# Changes to a minibinder against a Heimdallarchaeum TrmB-domain protein

The target is the transcription regulator TrmB N-terminal domain-containing protein from Heimdallarchaeum.

Target sequence: MPIDRCFTKLPEVVKQGKRCDIFECLFGMKPIQVRIYFYSLKKPRHIIEIASFINRDRTTALRLTNDLIKKGLIKKTAKKLEKGGIKYSYSGVSEKKAKKMLLETLREMEHALNNFIELNWLKLEEEIEEELNEEIIF

Starting binder: SKKKVKRMILFFKFFFKVLRKRLKKKKDKERAKMIYNAAKNLMEDYLTTYSGLSKEEVKEVIRAVFQ

Backbone model:
Amino acid sequence: MPIDRCFTKLPEVVKQGKRCDIFECLFGMKPIQVRIYFYSLKKPRHIIEIASFINRDRTTALRLTNDLIKKGLIKKTAKKLEKGGIKYSYSGVSEKKAKKMLLETLREMEHALNNFIELNWLKLEEEIEEELNEEIIF
Amino acid sequence: SKKKVKRMILFFKFFFKVLRKRLKKKKDKERAKMIYNAAKNLMEDYLTTYSGLSKEEVKEVIRAVFQ
């Protein structure tokens, strides 16, 4: 039975490293990026701090952080230094913002599902039967 | 079975067709992509963990739905 098999396969999925983690599945973060997000959420961070925290060079840390900025999960803030130049600070977005992003994701999926449900269940059976007939003919 | 696989293909094709249509309207294209991939990840996890399909059947569904 599919339900029974689903319950018994959960440990197998975990052992295989499936992407069931909220941050990986729903926010598209790599495990290392989850660390960057929370590190910068606690306190605004300079890229050198982020690189040191994840034990990577500056170029790699910047690439991973910029991907999070692109996804709207980290904010980049410029600060003018007294001696001239610009220092960039990186801050993870608040849990309130992350919640809104997750709720938006769920809402879009709900709308798509509702559109599907508005179809007659028998229409789905009719389309399946139509495909089976085509296979038989050919 | 083939009927079970075909039913899942039809359901998910329709679901993702509707979802994609809605997400094309979003101004924030990166956010739209994140939402689409989240739905894809959840479908793949369901197929792998709970559907009762074999690994080959899961691959068939994923390929057919996302071509």

All structures and binding effects described here are computed, not measured.

## Trial 1: K6R, D45E

K6R and D45E together are predicted to destabilize the complex relative to the parent, the best design so far and here the starting binder. In binder helix 1, K6 lies against target L132 and forms a salt bridge with E135, whereas R6 holds no lasting contact. In helix 2, E45 still meets target C20. Both changes conserve charge, yet the binder shifts.

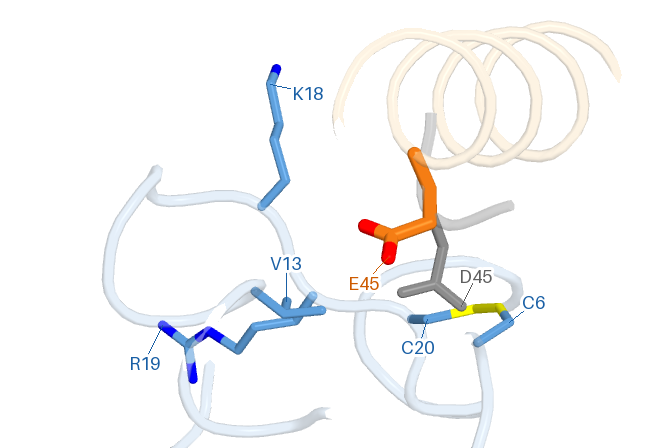
D45E near target K18, R19 and C20, with the old side chain gray, the new one orange and target residues blue. Here and below, any dashes link polar atoms that lie close in one sampled model; the text goes by what most predictions agree on, which may be fewer bonds.

## Trial 2: I35N, N41Y, Y50D

With I35N, N41Y and Y50D in helix 2, computed binding goes down sharply. No reliable binding position emerges. In the parent, I35 rests against target E104, T105 and E108, N41 hydrogen-bonds to the backbone of target C25, and Y50 has no stable partner. Losing either the nonpolar packing or the hydrogen bond could be responsible.

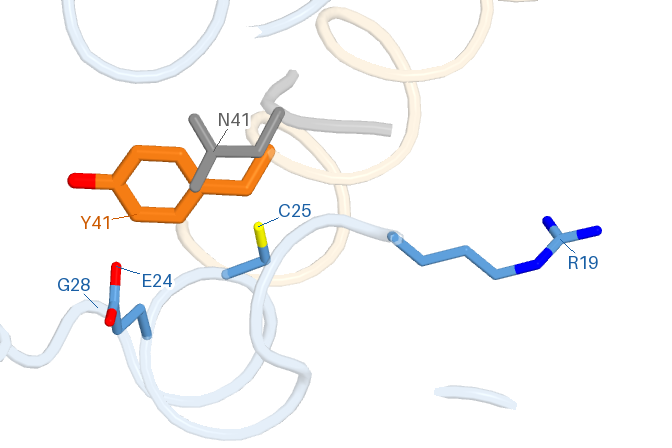
N41Y near target E24, C25 and G28.

## Trial 3: K6L, T49E

The calculation disfavors K6L with T49E. L6 keeps target L132 but cannot form the salt bridge to E135, and position 49, previously free, grazes target K18. The binder moves: its R7 gains E129 and its L10 gains E131 and L132, while its K3, L10 and F11 lose E125, L124 and L113, respectively. The new contacts apparently do not make up for the old.

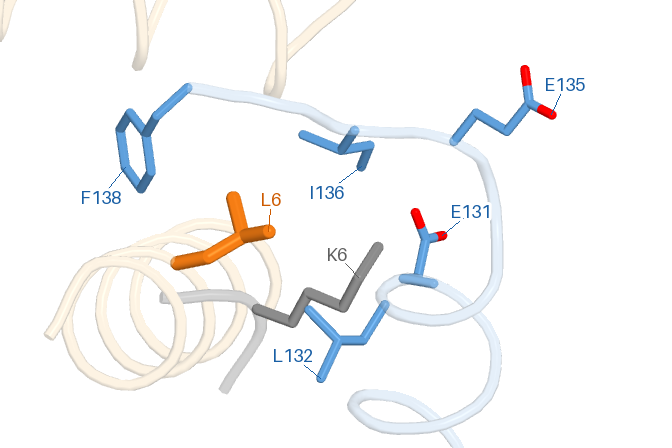
K6L near target E131, L132 and E135.

## Trial 4: F15I, L19R, S51W

F15I, L19R and S51W give a large predicted loss. The variant cannot be placed with confidence. In helix 1 of the parent, F15 covers target M109, A112 and L113, and L19 meets E108 and A112; loop residue S51 has no regular contact. A smaller side chain at 15 and a charge at 19 plausibly spoil this mostly hydrophobic patch.

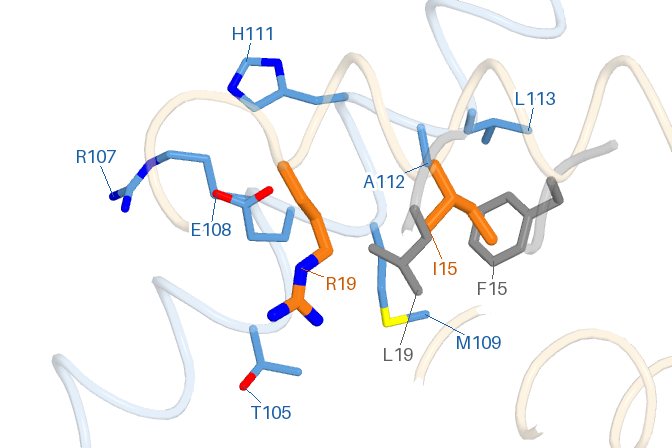
F15I and L19R, overlaid on the parent's pose, near target E108, M109, A112 and L113.

## Trial 5: K26H, I35T

K26H with I35T is strongly disfavored by the calculation. The binding geometry becomes uncertain. Histidine, mostly uncharged, is a poor replacement for the salt bridge between loop residue K26 and target E104. Threonine offers less nonpolar surface than I35 to target T105 and its neighbors. Either could matter.

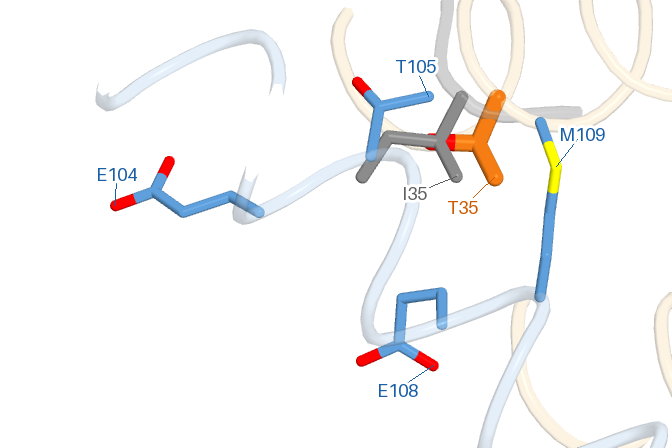
I35T near target E104, T105 and E108.

## Trial 6: N37W, L42F

Computed binding falls steeply with N37W and L42F. No dependable complex is obtained. In helix 2 of the parent, N37 only brushes target C25, while L42 fits against L26 and M109. Both replacements are bulky aromatics, so crowding is a possible cause.

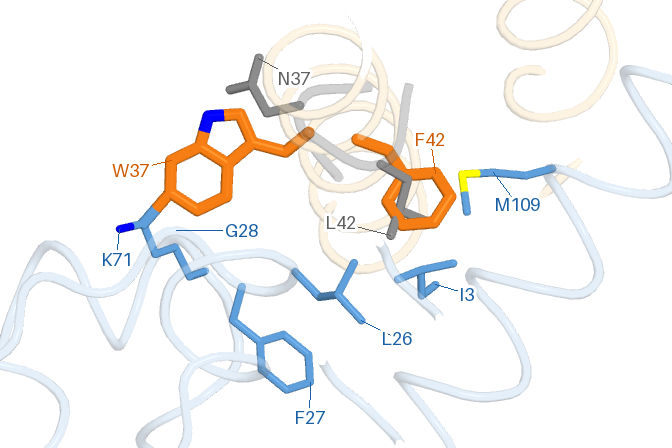
N37W and L42F near target L26, F27, K71 and M109.

## Trial 7: L19A, I35N

L19A and I35N are predicted to destabilize the complex greatly. Again the binder finds no well-defined position. L19 and I35 sit on different binder helices, but both lie against target E108. Shortening one and making the other polar probably strips away packing where the helices meet the target together.

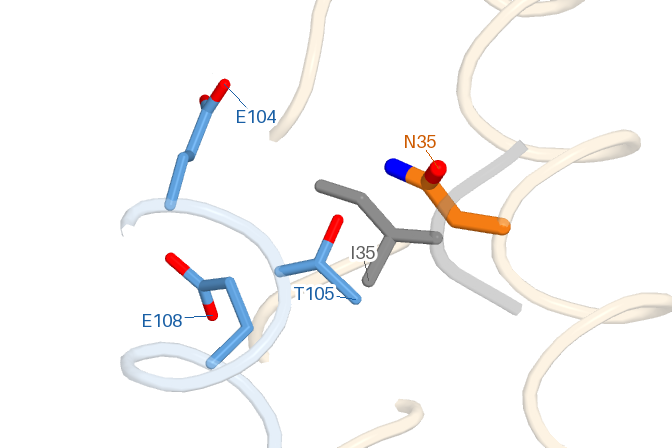
I35N, overlaid on the parent's pose, near target E104, T105 and E108.

## Trial 8: K4P, E44D

The result of K4P with E44D is a predicted loss. Neither position holds a target contact before or after. The binder nevertheless shifts, and its L10 leaves target I128, although its K33 also moves away from the like-charged target K70. Proline may disturb the start of helix 1, and aspartate suits a helix less well than glutamate.

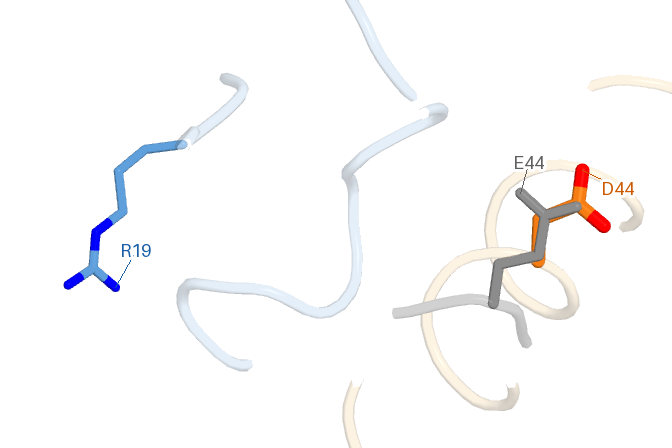
E44D near target R19.

## Trial 9: T49V, Y50F

With T49V and Y50F, computed binding goes down. Each change removes a hydroxyl group at the end of helix 2, where neither old nor new residues engage the target steadily. The binder shifts and its K3 loses the salt bridge to target E125, but local contacts do not explain why.

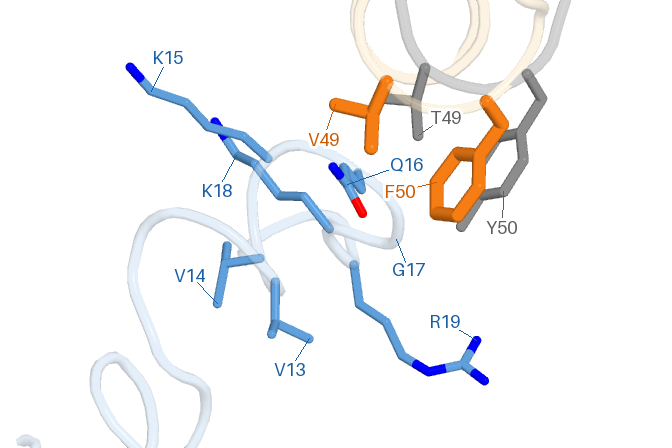
T49V and Y50F near the target stretch from V13 to R19.

## Trial 10: F15Q, L19P, G52N

The calculation heavily disfavors F15Q, L19P and G52N. It yields no trustworthy arrangement of the two chains. Glutamine puts a polar group where F15 covers target M109, A112 and L113, and proline at 19 is likely to kink helix 1. G52 is a loop residue with no stable target partner.

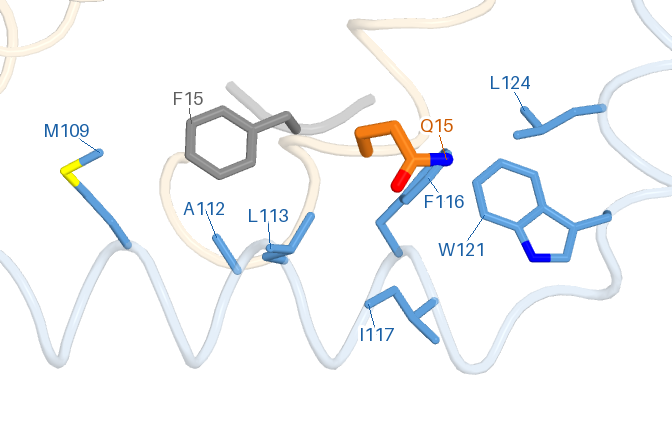
F15Q, overlaid on the parent's pose, near target M109, A112, L113 and F116.

## Trial 11: R31E, N37I, D45N

R31E, N37I and D45N, all in helix 2, bring a predicted loss. The binder's placement is unresolved. In the parent, R31 lies along target M101, hydrogen-bonds to its backbone and to T105, and pairs with E104. Glutamate would likely repel E104, although the changes beside target C25 and C20 may also contribute.

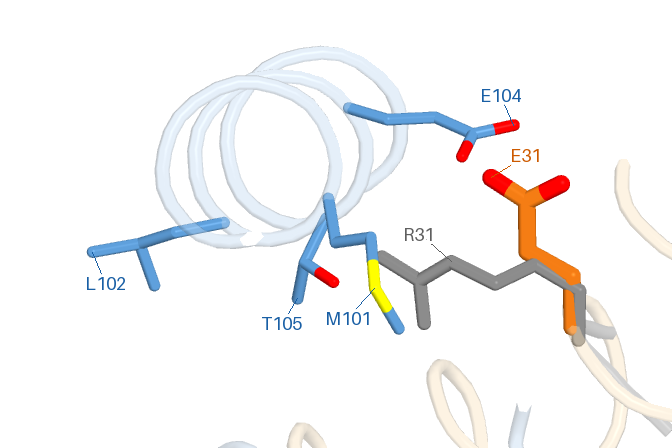
R31E, overlaid on the parent's pose, near target M101, E104 and T105.

## Trial 12: K2R, K6L, D45L

K2R, K6L and D45L are predicted to stabilize the complex. The binder shifts, and R2, at a previously unengaged position, takes over the L132 contact and E135 salt bridge that K6 made. L6 now nestles against target I128, E131 and L132. L45 leaves target C20 and only skims target L10.

K6L was also part of the predicted loss in trial 3, so leucine may pay off only when another residue pairs with E135. No variant isolates that effect. All three changes are carried forward.

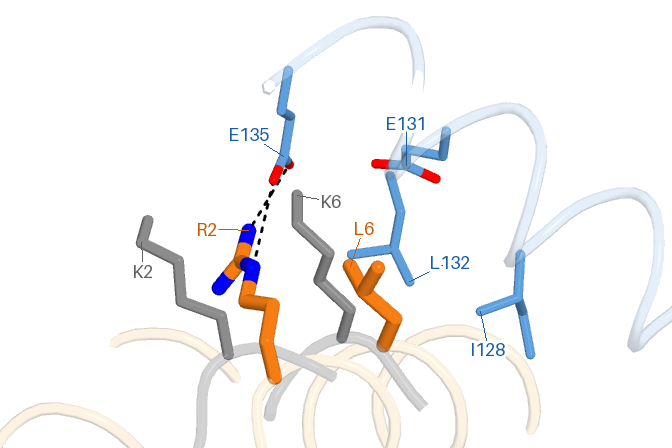
K2R and K6L near target I128, E131, L132 and E135.

## Trial 13: K26Y, T49E

Computed binding goes up with K26Y and T49E. The loop's salt bridge to target E104 gives way to a tyrosine that hydrogen-bonds to, and lies against, both E104 and E108. E49 makes only marginal contact with target R5. The tyrosine, combining a broad ring with a hydrogen-bond donor, is the likelier contributor, but the two are not separated. Both enter the parent.

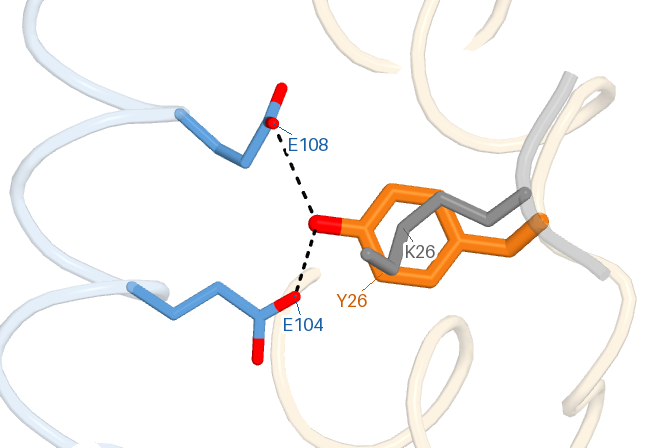
K26Y near target E104 and E108.

## Trial 14: Y26K, E49R

Y26K with E49R produces a large predicted loss. K26 restores the salt bridge to target E104 but gives up the tyrosine's packing and hydrogen bonds. R49 settles against the like-charged target K18, and binder N41 loses its packing against C25. The result is consistent with a preference for tyrosine at 26, though charge repulsion at 49 may add to it.

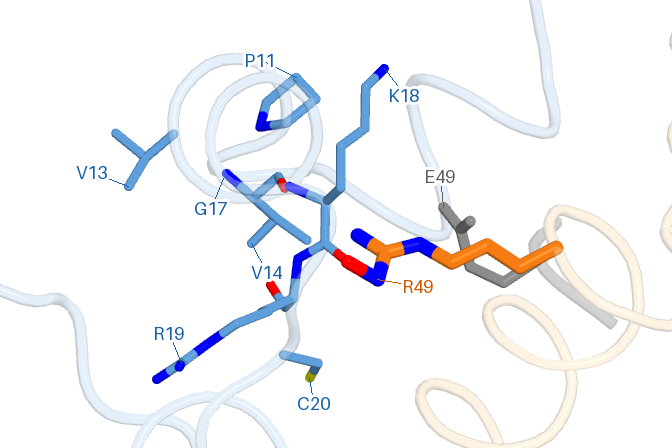
E49R near target K18, R19 and C20.

## Trial 15: V18G, R22Y, E49T

V18G, R22Y and E49T are predicted to destabilize the complex severely. No credible docked structure results. Glycine removes the side chain facing target A112 and N115 and may loosen helix 1. Tyrosine cannot reproduce the salt bridge to E108 made by R22, which also leans on target H111. E49T reverts a peripheral position.

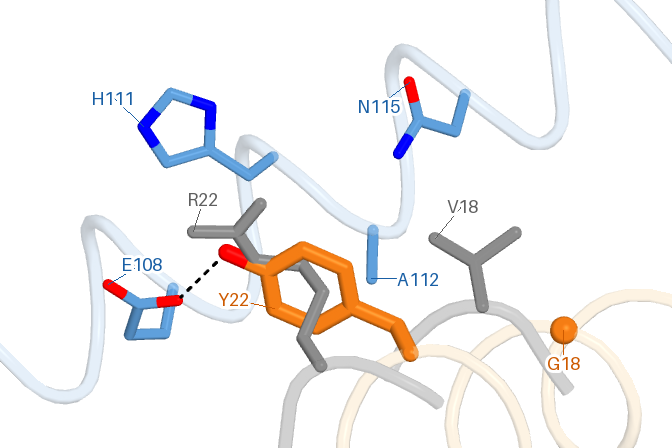
V18G and R22Y near target E108, H111, A112 and N115.

## Trial 16: F11E, T48V, Y50K

F11E, T48V and Y50K are disfavored by the calculation. F11 contacts the hydrophobic target residues L113 and F116, whereas E11 meets I128 instead; positions 48 and 50 remain unengaged. As the binder shifts, its R7 and L10 pick up contacts, but its R2 loses L132 and E135 and its K3 loses E125. A charge in place of the aromatic ring probably displaces helix 1.

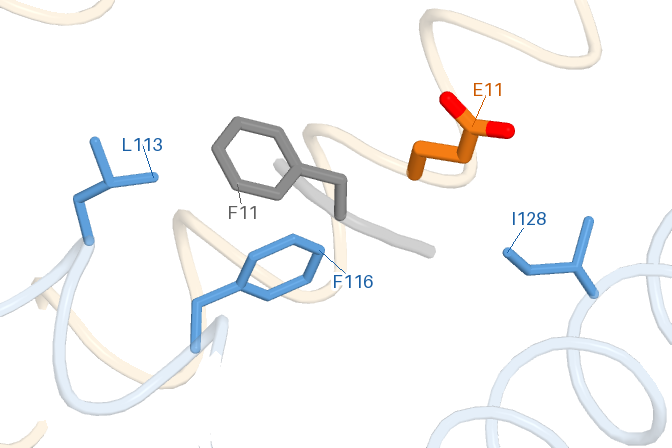
F11E near target L113, F116 and I128.

## Trial 17: L10V, V18A

L10V and V18A yield a predicted gain. Both smaller helix 1 residues keep their target partners: L124 and I128 for V10, and A112 and N115 for A18. Binder L19 gains contact with A112, while binder F14 loses N115 and F116. Less bulk may let the helix seat better, although the contacts do not settle this. Both changes are kept.

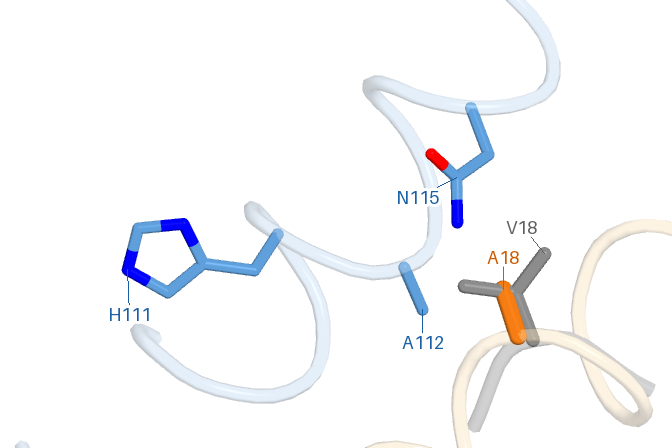
V18A near target H111, A112 and N115.

## Trial 18: F15V, M34W

Computed binding drops sharply with F15V and M34W. V15 scarcely reaches target A112 and F116, abandoning M109 and L113. In helix 2, M34 lies against target F27, K71 and M101, whereas W34 meets G72, M101 and L102 and hydrogen-bonds to the G72 backbone. The binder shifts, with gains at its F14 and A38 and losses at its A18, L19 and E30. An underfilled site at 15, extra bulk at 34, or both may be to blame.

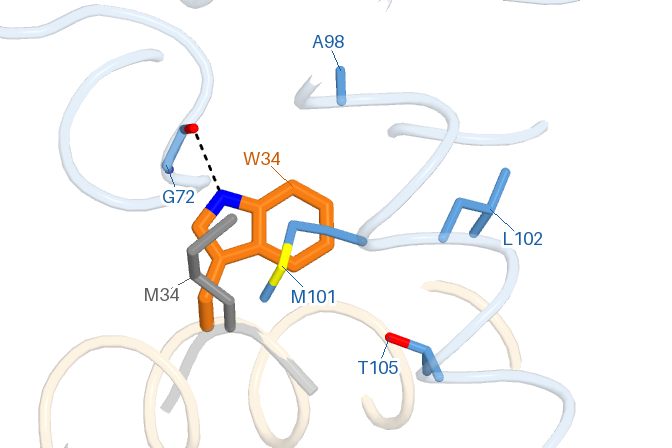
M34W, with the parent overlaid on the new pose, near target G72, M101 and L102.

## Trial 19: K3R, I9K

K3R with I9K is predicted to destabilize the complex. R3 retains the salt bridges to target E125 and E129, and K9 adds one to E131 from a previously free position. Binder F14 gains target E127, while binder R2 loses its packing against L132. These contacts do not readily explain the outcome.

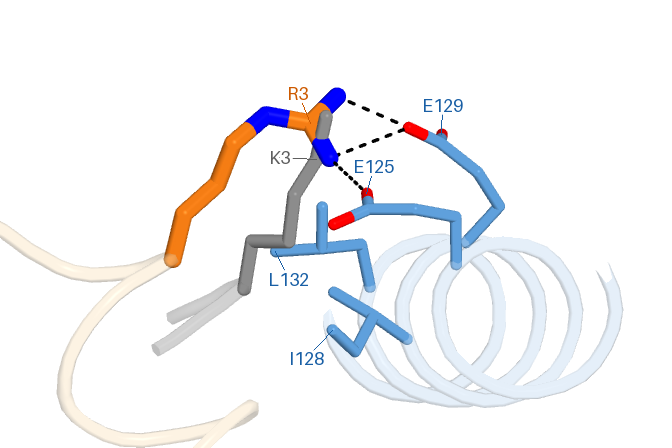
K3R near target E125, I128, E129 and L132.

## Final design and the target's preferences

The best design comes from trial 17 and carries K2R, K6L, L10V, V18A, K26Y, D45L and T49E. It shows a large predicted gain over the starting binder, with a confidently modelled interface.

Final binder: SRKKVLRMIVFFKFFFKALRKRLKKYKDKERAKMIYNAAKNLMELYLTEYSGLSKEEVKEVIRAVFQ

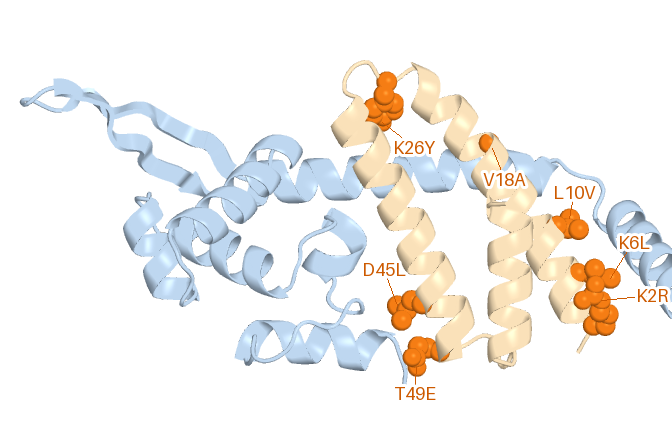
The final complex, with the target pale blue, the binder pale orange and the side chains that differ from the start as orange spheres.

Because every trial combines changes, preferences at single positions are inferences. The predictions favor a hydrophobic center, with binder F11 and F15 over target M109, A112, L113 and F116, and binder L19 and I35 beside target E108. Binder M34 and L42 extend this surface to target F27 and L26. Smaller nonpolar residues suit binder positions 10 and 18.

The target's acidic residues appear to call for positive charges and hydrogen-bond donors. Binder R2, K3 and R7 pair with E135, E129 and E125, with L6 filling the space beside L132. Binder R22, Y26 and R31 engage E104 and E108, and N41 bonds to the backbone of C25.

The calculations disfavor variants with smaller or polar residues at binder positions 15, 19 and 35, acidic residues at 11 or 31, large aromatics at 34 or 42, or proline or glycine introduced into helix 1. An added salt bridge does not by itself ensure a predicted gain.